# Designing a nanobody against a ribonuclease P protein

Target, the ribonuclease P protein component from Micrococcales: MVVVQMRTHSMTDPGPTRVGFVVSKAVGDAVTRNRVKRILRHAVAARLSQIGEGQDIVIRALPSASHGVSTTGSRRLRAEVDTLLDRVCESSPSRPSPLVSR

Starting nanobody, numbered sequentially along its chain: QVQLQESGGGLVQAGGSLKLSCTASGLVSKLDIMGWFRQIARKKREFVASINIRSGRINYLDSVKGRFIISRDDAKNTLYLQMNSLKPEDTAVYYCAAIEYRYGPDSDSFILYWGQGTQVTVSS

The predicted pose of the binder on its target:
């Protein structure tokens, strides 16, 4: 349902880490896209301990992410994000409490 | 941009207390979340506590609940961590962190800021 890409900043100008969530109109209407964005934000915020400094991380929702707005679908979407972040960042065995909430 | 600076670390005996500070400077009015993480030697960084600046909602790592108290002075843009009943297992470098959210029509993002860290050492 998602693709995760990460790039490391230049050593001469590392800057803060930035995380982007791209959810195009192909995913659904505005309500669906906003819910998908929220699920992705919370999934990443729960794993900030794995995210260092000086990185650009992009999480792009594929059209099938529209299935992630249901209760079952949202659990599967969060699990996919967790798996992909583990692969990109080298996994942590424990998940901290969320830093972020709306 | 935002800069975070921690202070207040040091050496303390088990059962003692320390209060950490994190002062934010720059475009601080845009911050949405602030929190504390720690890195125990040879382990990965772990979440300790956070506060949502907008709602005031607070979260803690289970193992520090009841011993650590996060707070914020809005006028000083300073985040605090009062650490009580310290244990040798709490020995770590403590990092301040902050999040600024950005919202767009097709995308959302956030910016994650880290401080440089302050050492806390709890002797047995």
């Amino acid at each position: 349902m998602v693709v995760v890409q990460m790039r490391t900043h230049s050593m001469t100008d590392p800057g803060p880490t930035r995380v982007g969530f791209v959810v195009s109109k192909a995913v659904g209407d505005a309500v669906t896209r906003n819910r998908v964005k929220r699920i992705l934000r919370h999934a990443v915020a729960a794993r900030l301990s794995q995210i260092g400094e000086g990185q650009d991380i992009v999480i792009r929702a594929l059209p099938s992410a529209s299935h992630g707005v249901s209760t079952t679908g949202s659990r599967r979407l969060r699990a996919e994000v967790d798996t992909l972040l583990d692969r990109v960042c080298e996994s942590s065995p424990s998940r901290p409490s969320p830093l972020v909430s709306r | 941009q935002v800069q975070l600076q921690e202070s207040g670390g040091g050496l303390v005996q088990a059962g003692g207390s320390l209060k950490l500070s994190c002062t934010a400077s720059g475009l601080v009015s845009k911050l949405d979340i602030m929190g504390w993480f720690r890195q125990i030697a040879r382990k990965k960084r772990e979440f300790v506590a956070s506060i949502n600046i907008r709602s005031g909602r607070i979260n803690y790592l289970d193992s520090v609940k009841g011993r650590f108290i996060i707070s914020r002075d809005d006028a000083k843009n300073t985040l605090y961590l009062q650490m009580n009943s310290l244990k040798p297992e709490d020995t770590a470098v403590y990092y301040c962190a902050a999040i600024e959210y950005r919202y767009g029509p097709d995308s959302d993002s956030f910016i994650l800021y880290w401080g440089q860290g302050t050492q806390v050492t709890v002797s047995s």

All structures and binding changes described here are computed predictions, not measurements.

## Y101S + Y103D

Problem: In the binder's CDR3 loop, Y101 rests against R41 on the target's helix, and Y103 grazes the same arginine. What happens when they become serine and aspartate?

Solution: The pair is predicted to be strongly deleterious, so the starting design remains the template. No reliable binding arrangement emerges. Aspartate could complement arginine, but this may not repay the loss of two aromatic surfaces.

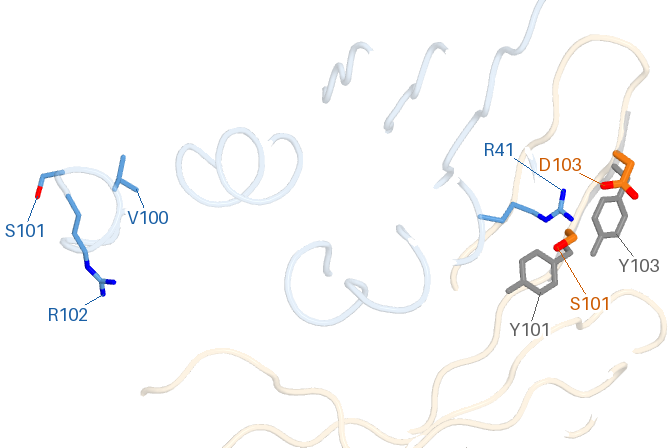
Y101S + Y103D near target R41, with old side chains gray, new ones orange and target residues blue. Here and below, any dashes link polar atoms that lie close in one sampled model; the description keeps to bonds found in a majority of the models.

## Y103H + L112V

Problem: Binder Y103 brushes target R41, while L112, later in CDR3, makes a backbone hydrogen bond with target T17 and nestles against L48 and I51. How do histidine and valine fare?

Solution: This candidate is predicted to be strongly deleterious and is dropped. The model cannot place it convincingly. Valine may be too short for the hydrophobic patch, though histidine could also be responsible.

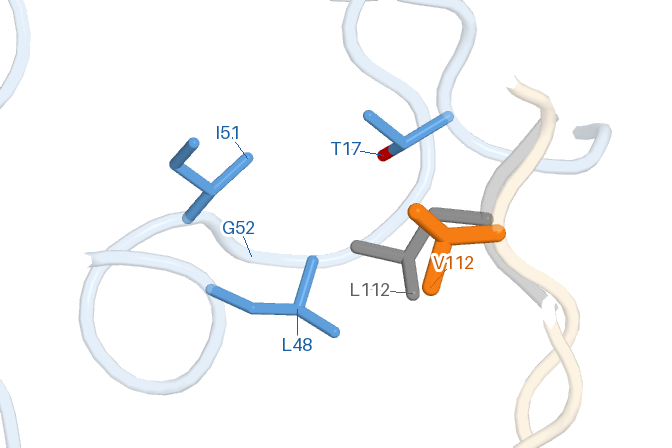
L112V beside target T17, L48 and I51.

## I99L + I111T

Problem: In CDR3, I99 touches target L48, and I111 lies against target P16 and R18. What follows from leucine at the first site and threonine at the second?

Solution: The predicted effect is neutral, leaving the template unchanged. Both new residues keep the old partners. Leucine preserves hydrophobic bulk and threonine preserves the branched shape, which probably suffices here.

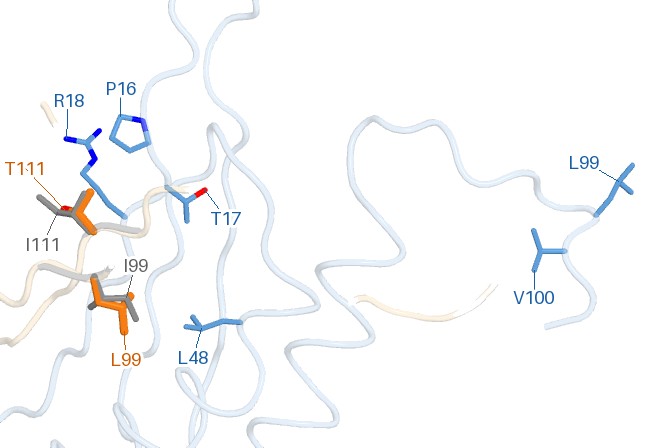
I99L + I111T with target P16, R18 and L48.

## S107A + L112I

Problem: Binder S107, in CDR3, sits against target V22, and L112 contacts target T17, L48 and I51. What does removing a hydroxyl and moving a methyl group do?

Solution: Together they are predicted to be strongly deleterious, and neither is kept. A107 still meets V22. I112 retains its backbone bond and packs against T17 and L48, but loses I51, while binder W114 loses its hydrogen bond to the I51 backbone. Leucine's particular shape may seat this end of the loop, although the serine change cannot be excluded.

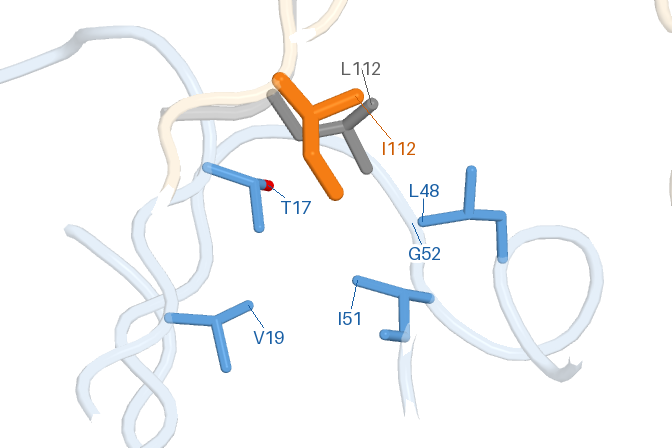
L112I among target T17, L48 and I51.

## P105R + F110W

Problem: In CDR3, P105 only skims target K37. F110 forms a backbone bond with target V19 and lies among V19, F21, V44 and L48, where strand meets helix. How are arginine and tryptophan received?

Solution: The combination is predicted to be neutral, and the template stands. R105 remains marginal. W110 keeps the backbone bond and reaches R41 and A45, but no longer packs on V19, and binder Y101 loses R41. The larger ring seems to trade contacts without a net gain.

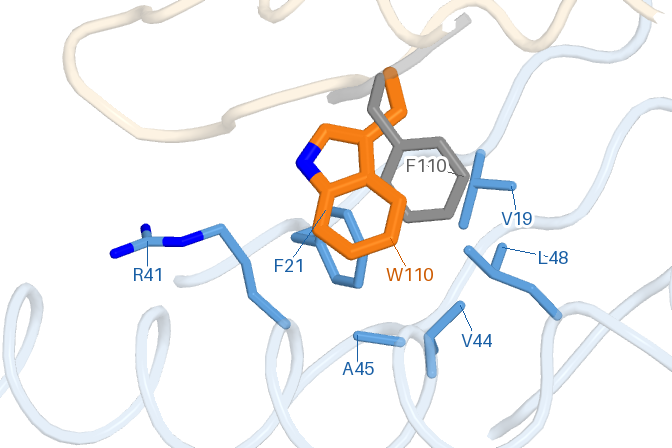
F110W with target V19, F21, R41, V44, A45 and L48.

## E100R + F110M

Problem: CDR3 residue E100 has no lasting target partner, whereas F110 occupies the hydrophobic patch of target V19, F21, V44 and L48. What comes of a charge reversal plus a methionine?

Solution: This pair is predicted to be beneficial and becomes the template. M110 keeps the backbone bond and all four neighbours, and R100 makes no consistent contact. The contacts do not explain the gain, though flexible methionine may fit more comfortably than a rigid ring.

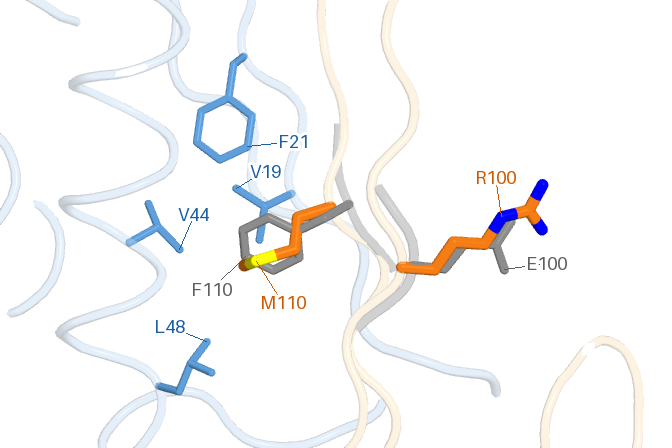
E100R + F110M, with target V19, F21, V44 and L48.

## S107G + S109G

Problem: Binder S107 touches target V22, and S109 lightly brushes the target strand from V19 to F21. What if both CDR3 serines become glycine?

Solution: The prediction is strongly deleterious, so both serines stay. G107 loses V22 and the binder shifts. M110 gains target R41, but Y103 loses it, and the backbones of G104 and P105 lose hydrogen bonds to target K37. Two glycines probably make the loop too flexible to hold its position.

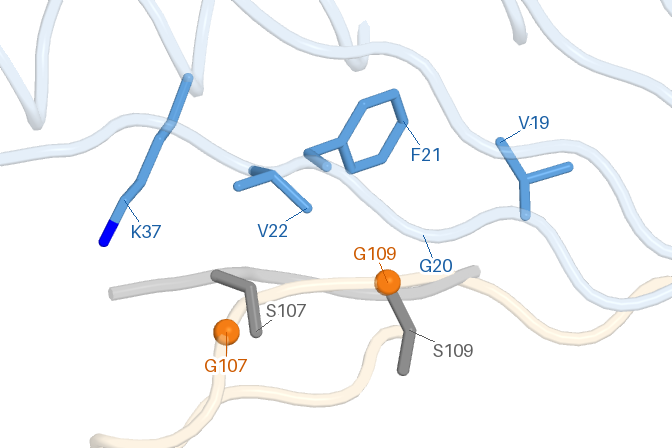
S107G + S109G along target V19 to V22.

## M110F + I111T

Problem: Binder M110 lies against target V19, F21, V44 and L48, and I111 touches target P16. What is the effect of restoring phenylalanine alongside a threonine?

Solution: The candidate is predicted to be deleterious and is set aside. F110 has methionine's partners, and T111 touches both P16 and R18. Since I111T appeared in a neutral pair earlier, losing methionine is the likelier cause, though the contacts do not show why.

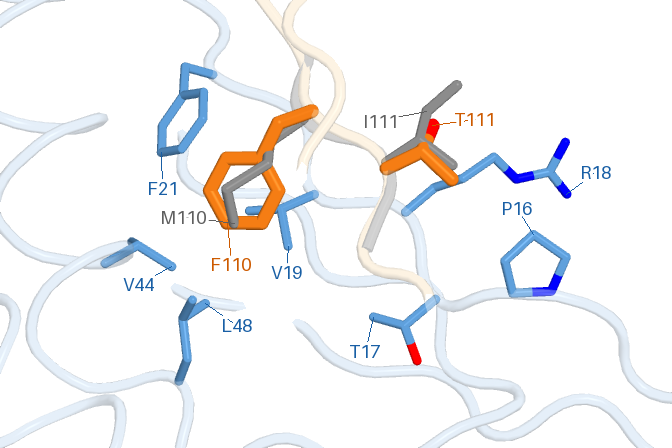
M110F + I111T with target P16, R18, V19, F21, V44 and L48.

## S107T + L112D

Problem: Binder S107 contacts target V22, while L112 bonds to the target T17 backbone and leans on T17, L48 and I51. How do threonine and aspartate perform?

Solution: These substitutions are predicted to be strongly deleterious and are discarded. The model finds no dependable complex. Placing a charge against L48 and I51 is probably costly, because it sheds water without gaining a partner. Threonine's share is unknown.

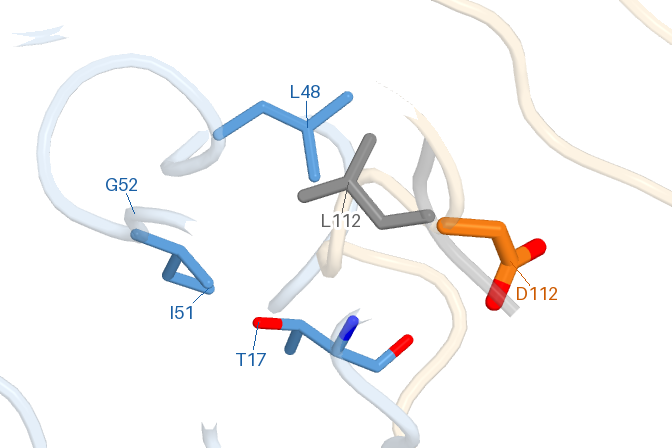
L112D, overlaid on the template's pose, near target T17, L48 and I51.

## Y103F + D108P

Problem: Binder Y103 rests on target R41. D108, in CDR3, makes a backbone bond with target F21, touches F21 and K37, and forms salt bridges with K37 and R41. What do phenylalanine and proline do here?

Solution: A strongly deleterious effect is predicted, and the template is retained. The binder has no trustworthy placement. Proline lacks both the negative charge and a backbone NH, so it could disrupt the salt bridges and strand pairing together. Losing the tyrosine hydroxyl may also matter.

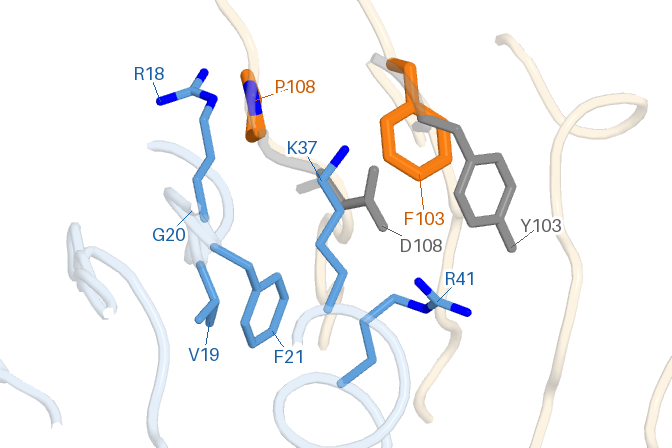
Y103F + D108P, overlaid on the template's pose, near target F21, K37 and R41.

## R57T + M110F

Problem: R57, in CDR2, has no persistent target contact, while M110 sits among target V19, F21, V44 and L48. How does phenylalanine fare when paired with R57T?

Solution: The pair is predicted to be deleterious, so it is not adopted. T57 makes no steady contact, and F110 keeps the same neighbours. Two candidates sharing M110F have now fallen behind, suggesting a preference for methionine, although neither isolates it.

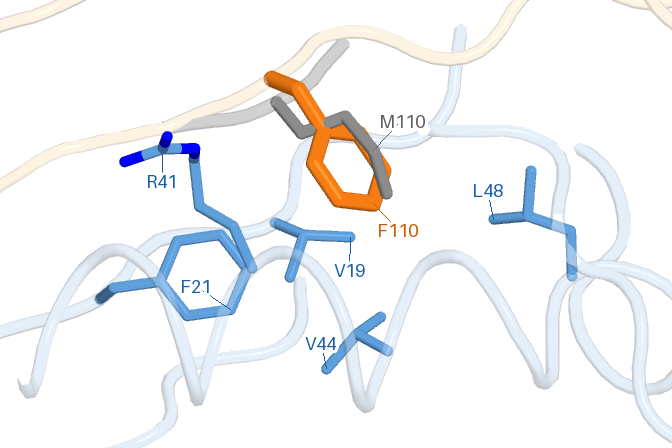
M110F among target V19, F21, V44 and L48.

## D106H + D108A

Problem: In CDR3, D106 makes a backbone bond with target V23. D108 makes one with target F21 and also forms salt bridges with K37 and R41. What happens when histidine and alanine replace these aspartates?

Solution: This is predicted to be strongly deleterious, and both aspartates remain. The backbone bonds survive, H106 reaches target K25, and binder Y103 and P105 gain hydrogen bonds to target R41 and R33. However, both salt bridges vanish, S107 loses V22, and M110 no longer packs on V19. Negative charge on this basic surface probably outweighs the added contacts.

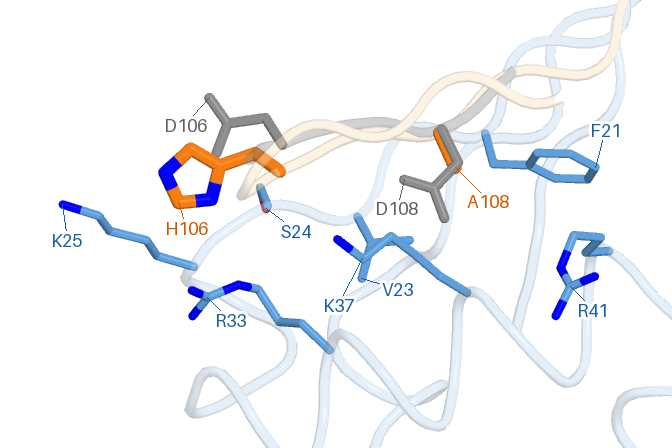
D106H + D108A with target F21, V23, K25, K37 and R41.

## I53L + R102E

Problem: Neither I53 in CDR2 nor R102 in CDR3 touches the target consistently. What results from an isomer swap and a charge reversal?

Solution: The candidate is predicted to be beneficial and takes over as the template. L53 still has no steady partner, but E102 forms a salt bridge with target R18. Turning a positive charge into a complementary negative one plausibly explains the gain, though the two substitutions are not tested separately.

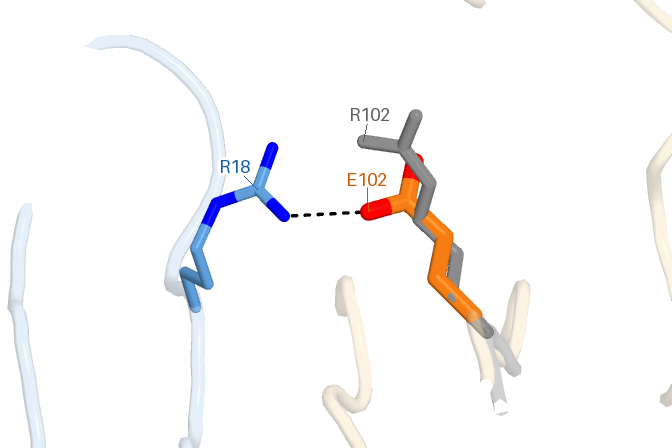
R102E with target R18.

## I33D + Y101W

Problem: I33, in CDR1, has no stable target contact, and binder Y101 lies against target R41. How do aspartate and tryptophan change things?

Solution: A beneficial effect is predicted, and both substitutions join the template. D33 makes no steady contact, while W101 keeps R41 and adds target F21 and A45. The broader ring probably covers more surface between strand and helix, consistent with the poor showing of the serine candidate. D33 could also help indirectly.

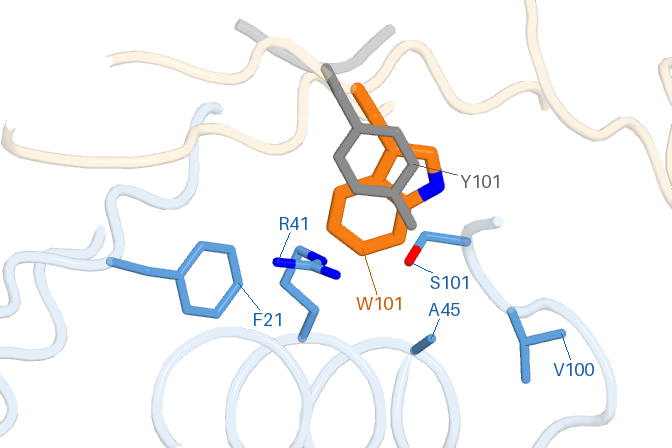
Y101W against target F21, R41 and A45.

## S55D + Y113I

Problem: S55, in CDR2, has no regular target partner, and Y113, at the end of CDR3, rests on target P16. What do aspartate and isoleucine bring?

Solution: The outcome is predicted to be neutral, so the template holds. D55 finds no partner, and I113 only grazes P16. That contact seems to contribute little, and adding an acid evidently does not guarantee a gain.

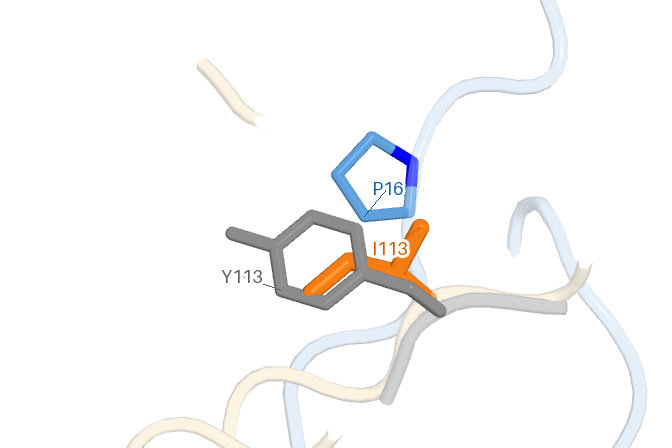
Y113I beside target P16.

## L53I + S107N

Problem: Binder L53 has no consistent target contact, while S107 touches target V22. What happens with isoleucine restored and asparagine introduced?

Solution: This pair is predicted to be neutral and is not carried forward. I53 makes no steady contact, and N107 keeps V22. Serine therefore seems replaceable, which points toward the L112 substitutions in the earlier S107A and S107T candidates. The tolerated reversal at 53 also supports R102E as the source of that pair's gain.

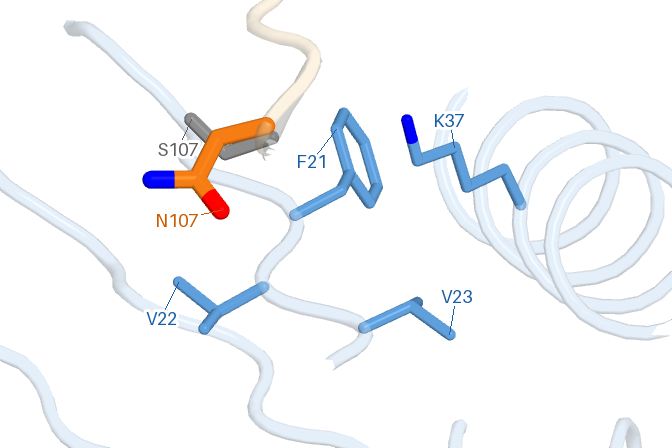
S107N near target F21, V22 and V23.

## What the target wants

The best design carries I33D + I53L + E100R + Y101W + R102E + F110M and is predicted to bind far better than the starting nanobody.

Final sequence: QVQLQESGGGLVQAGGSLKLSCTASGLVSKLDDMGWFRQIARKKREFVASINLRSGRINYLDSVKGRFIISRDDAKNTLYLQMNSLKPEDTAVYYCAAIRWEYGPDSDSMILYWGQGTQVTVSS

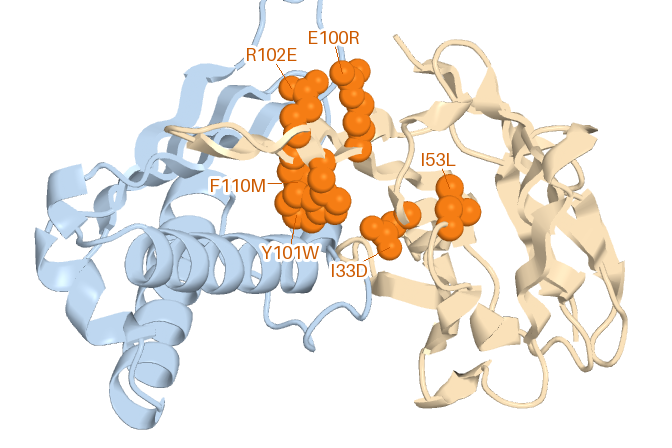
The final complex, with the target pale blue, the binder pale orange and side chains that differ from the start as orange spheres.

The predictions favor a CDR3 that pairs with the target's strand, using the backbones of binder 106, 108, 110 and 112 to bond with target V23, F21, V19 and T17. Binder framework residues flank it, with F37 on target L48 and S49, and W114 bonding to the target I51 backbone.

They also favor acids placed within reach of basic residues: aspartate at 108 for target K37 and R41, and glutamate at 102, which can reach target R18. On the hydrophobic surface, they prefer methionine at 110, leucine at 112 and a broad tryptophan at 101. Tyrosine is the safest choice at 103, since every candidate replacing it fares much worse, though always with a second substitution. Positions 99, 111 and 113 appear more forgiving, and 107 accepts asparagine.

The predictions argue against shortening, reshaping or charging L112, removing the acid at 108, stripping the aromatic rings near target R41, and placing glycines at both 107 and 109.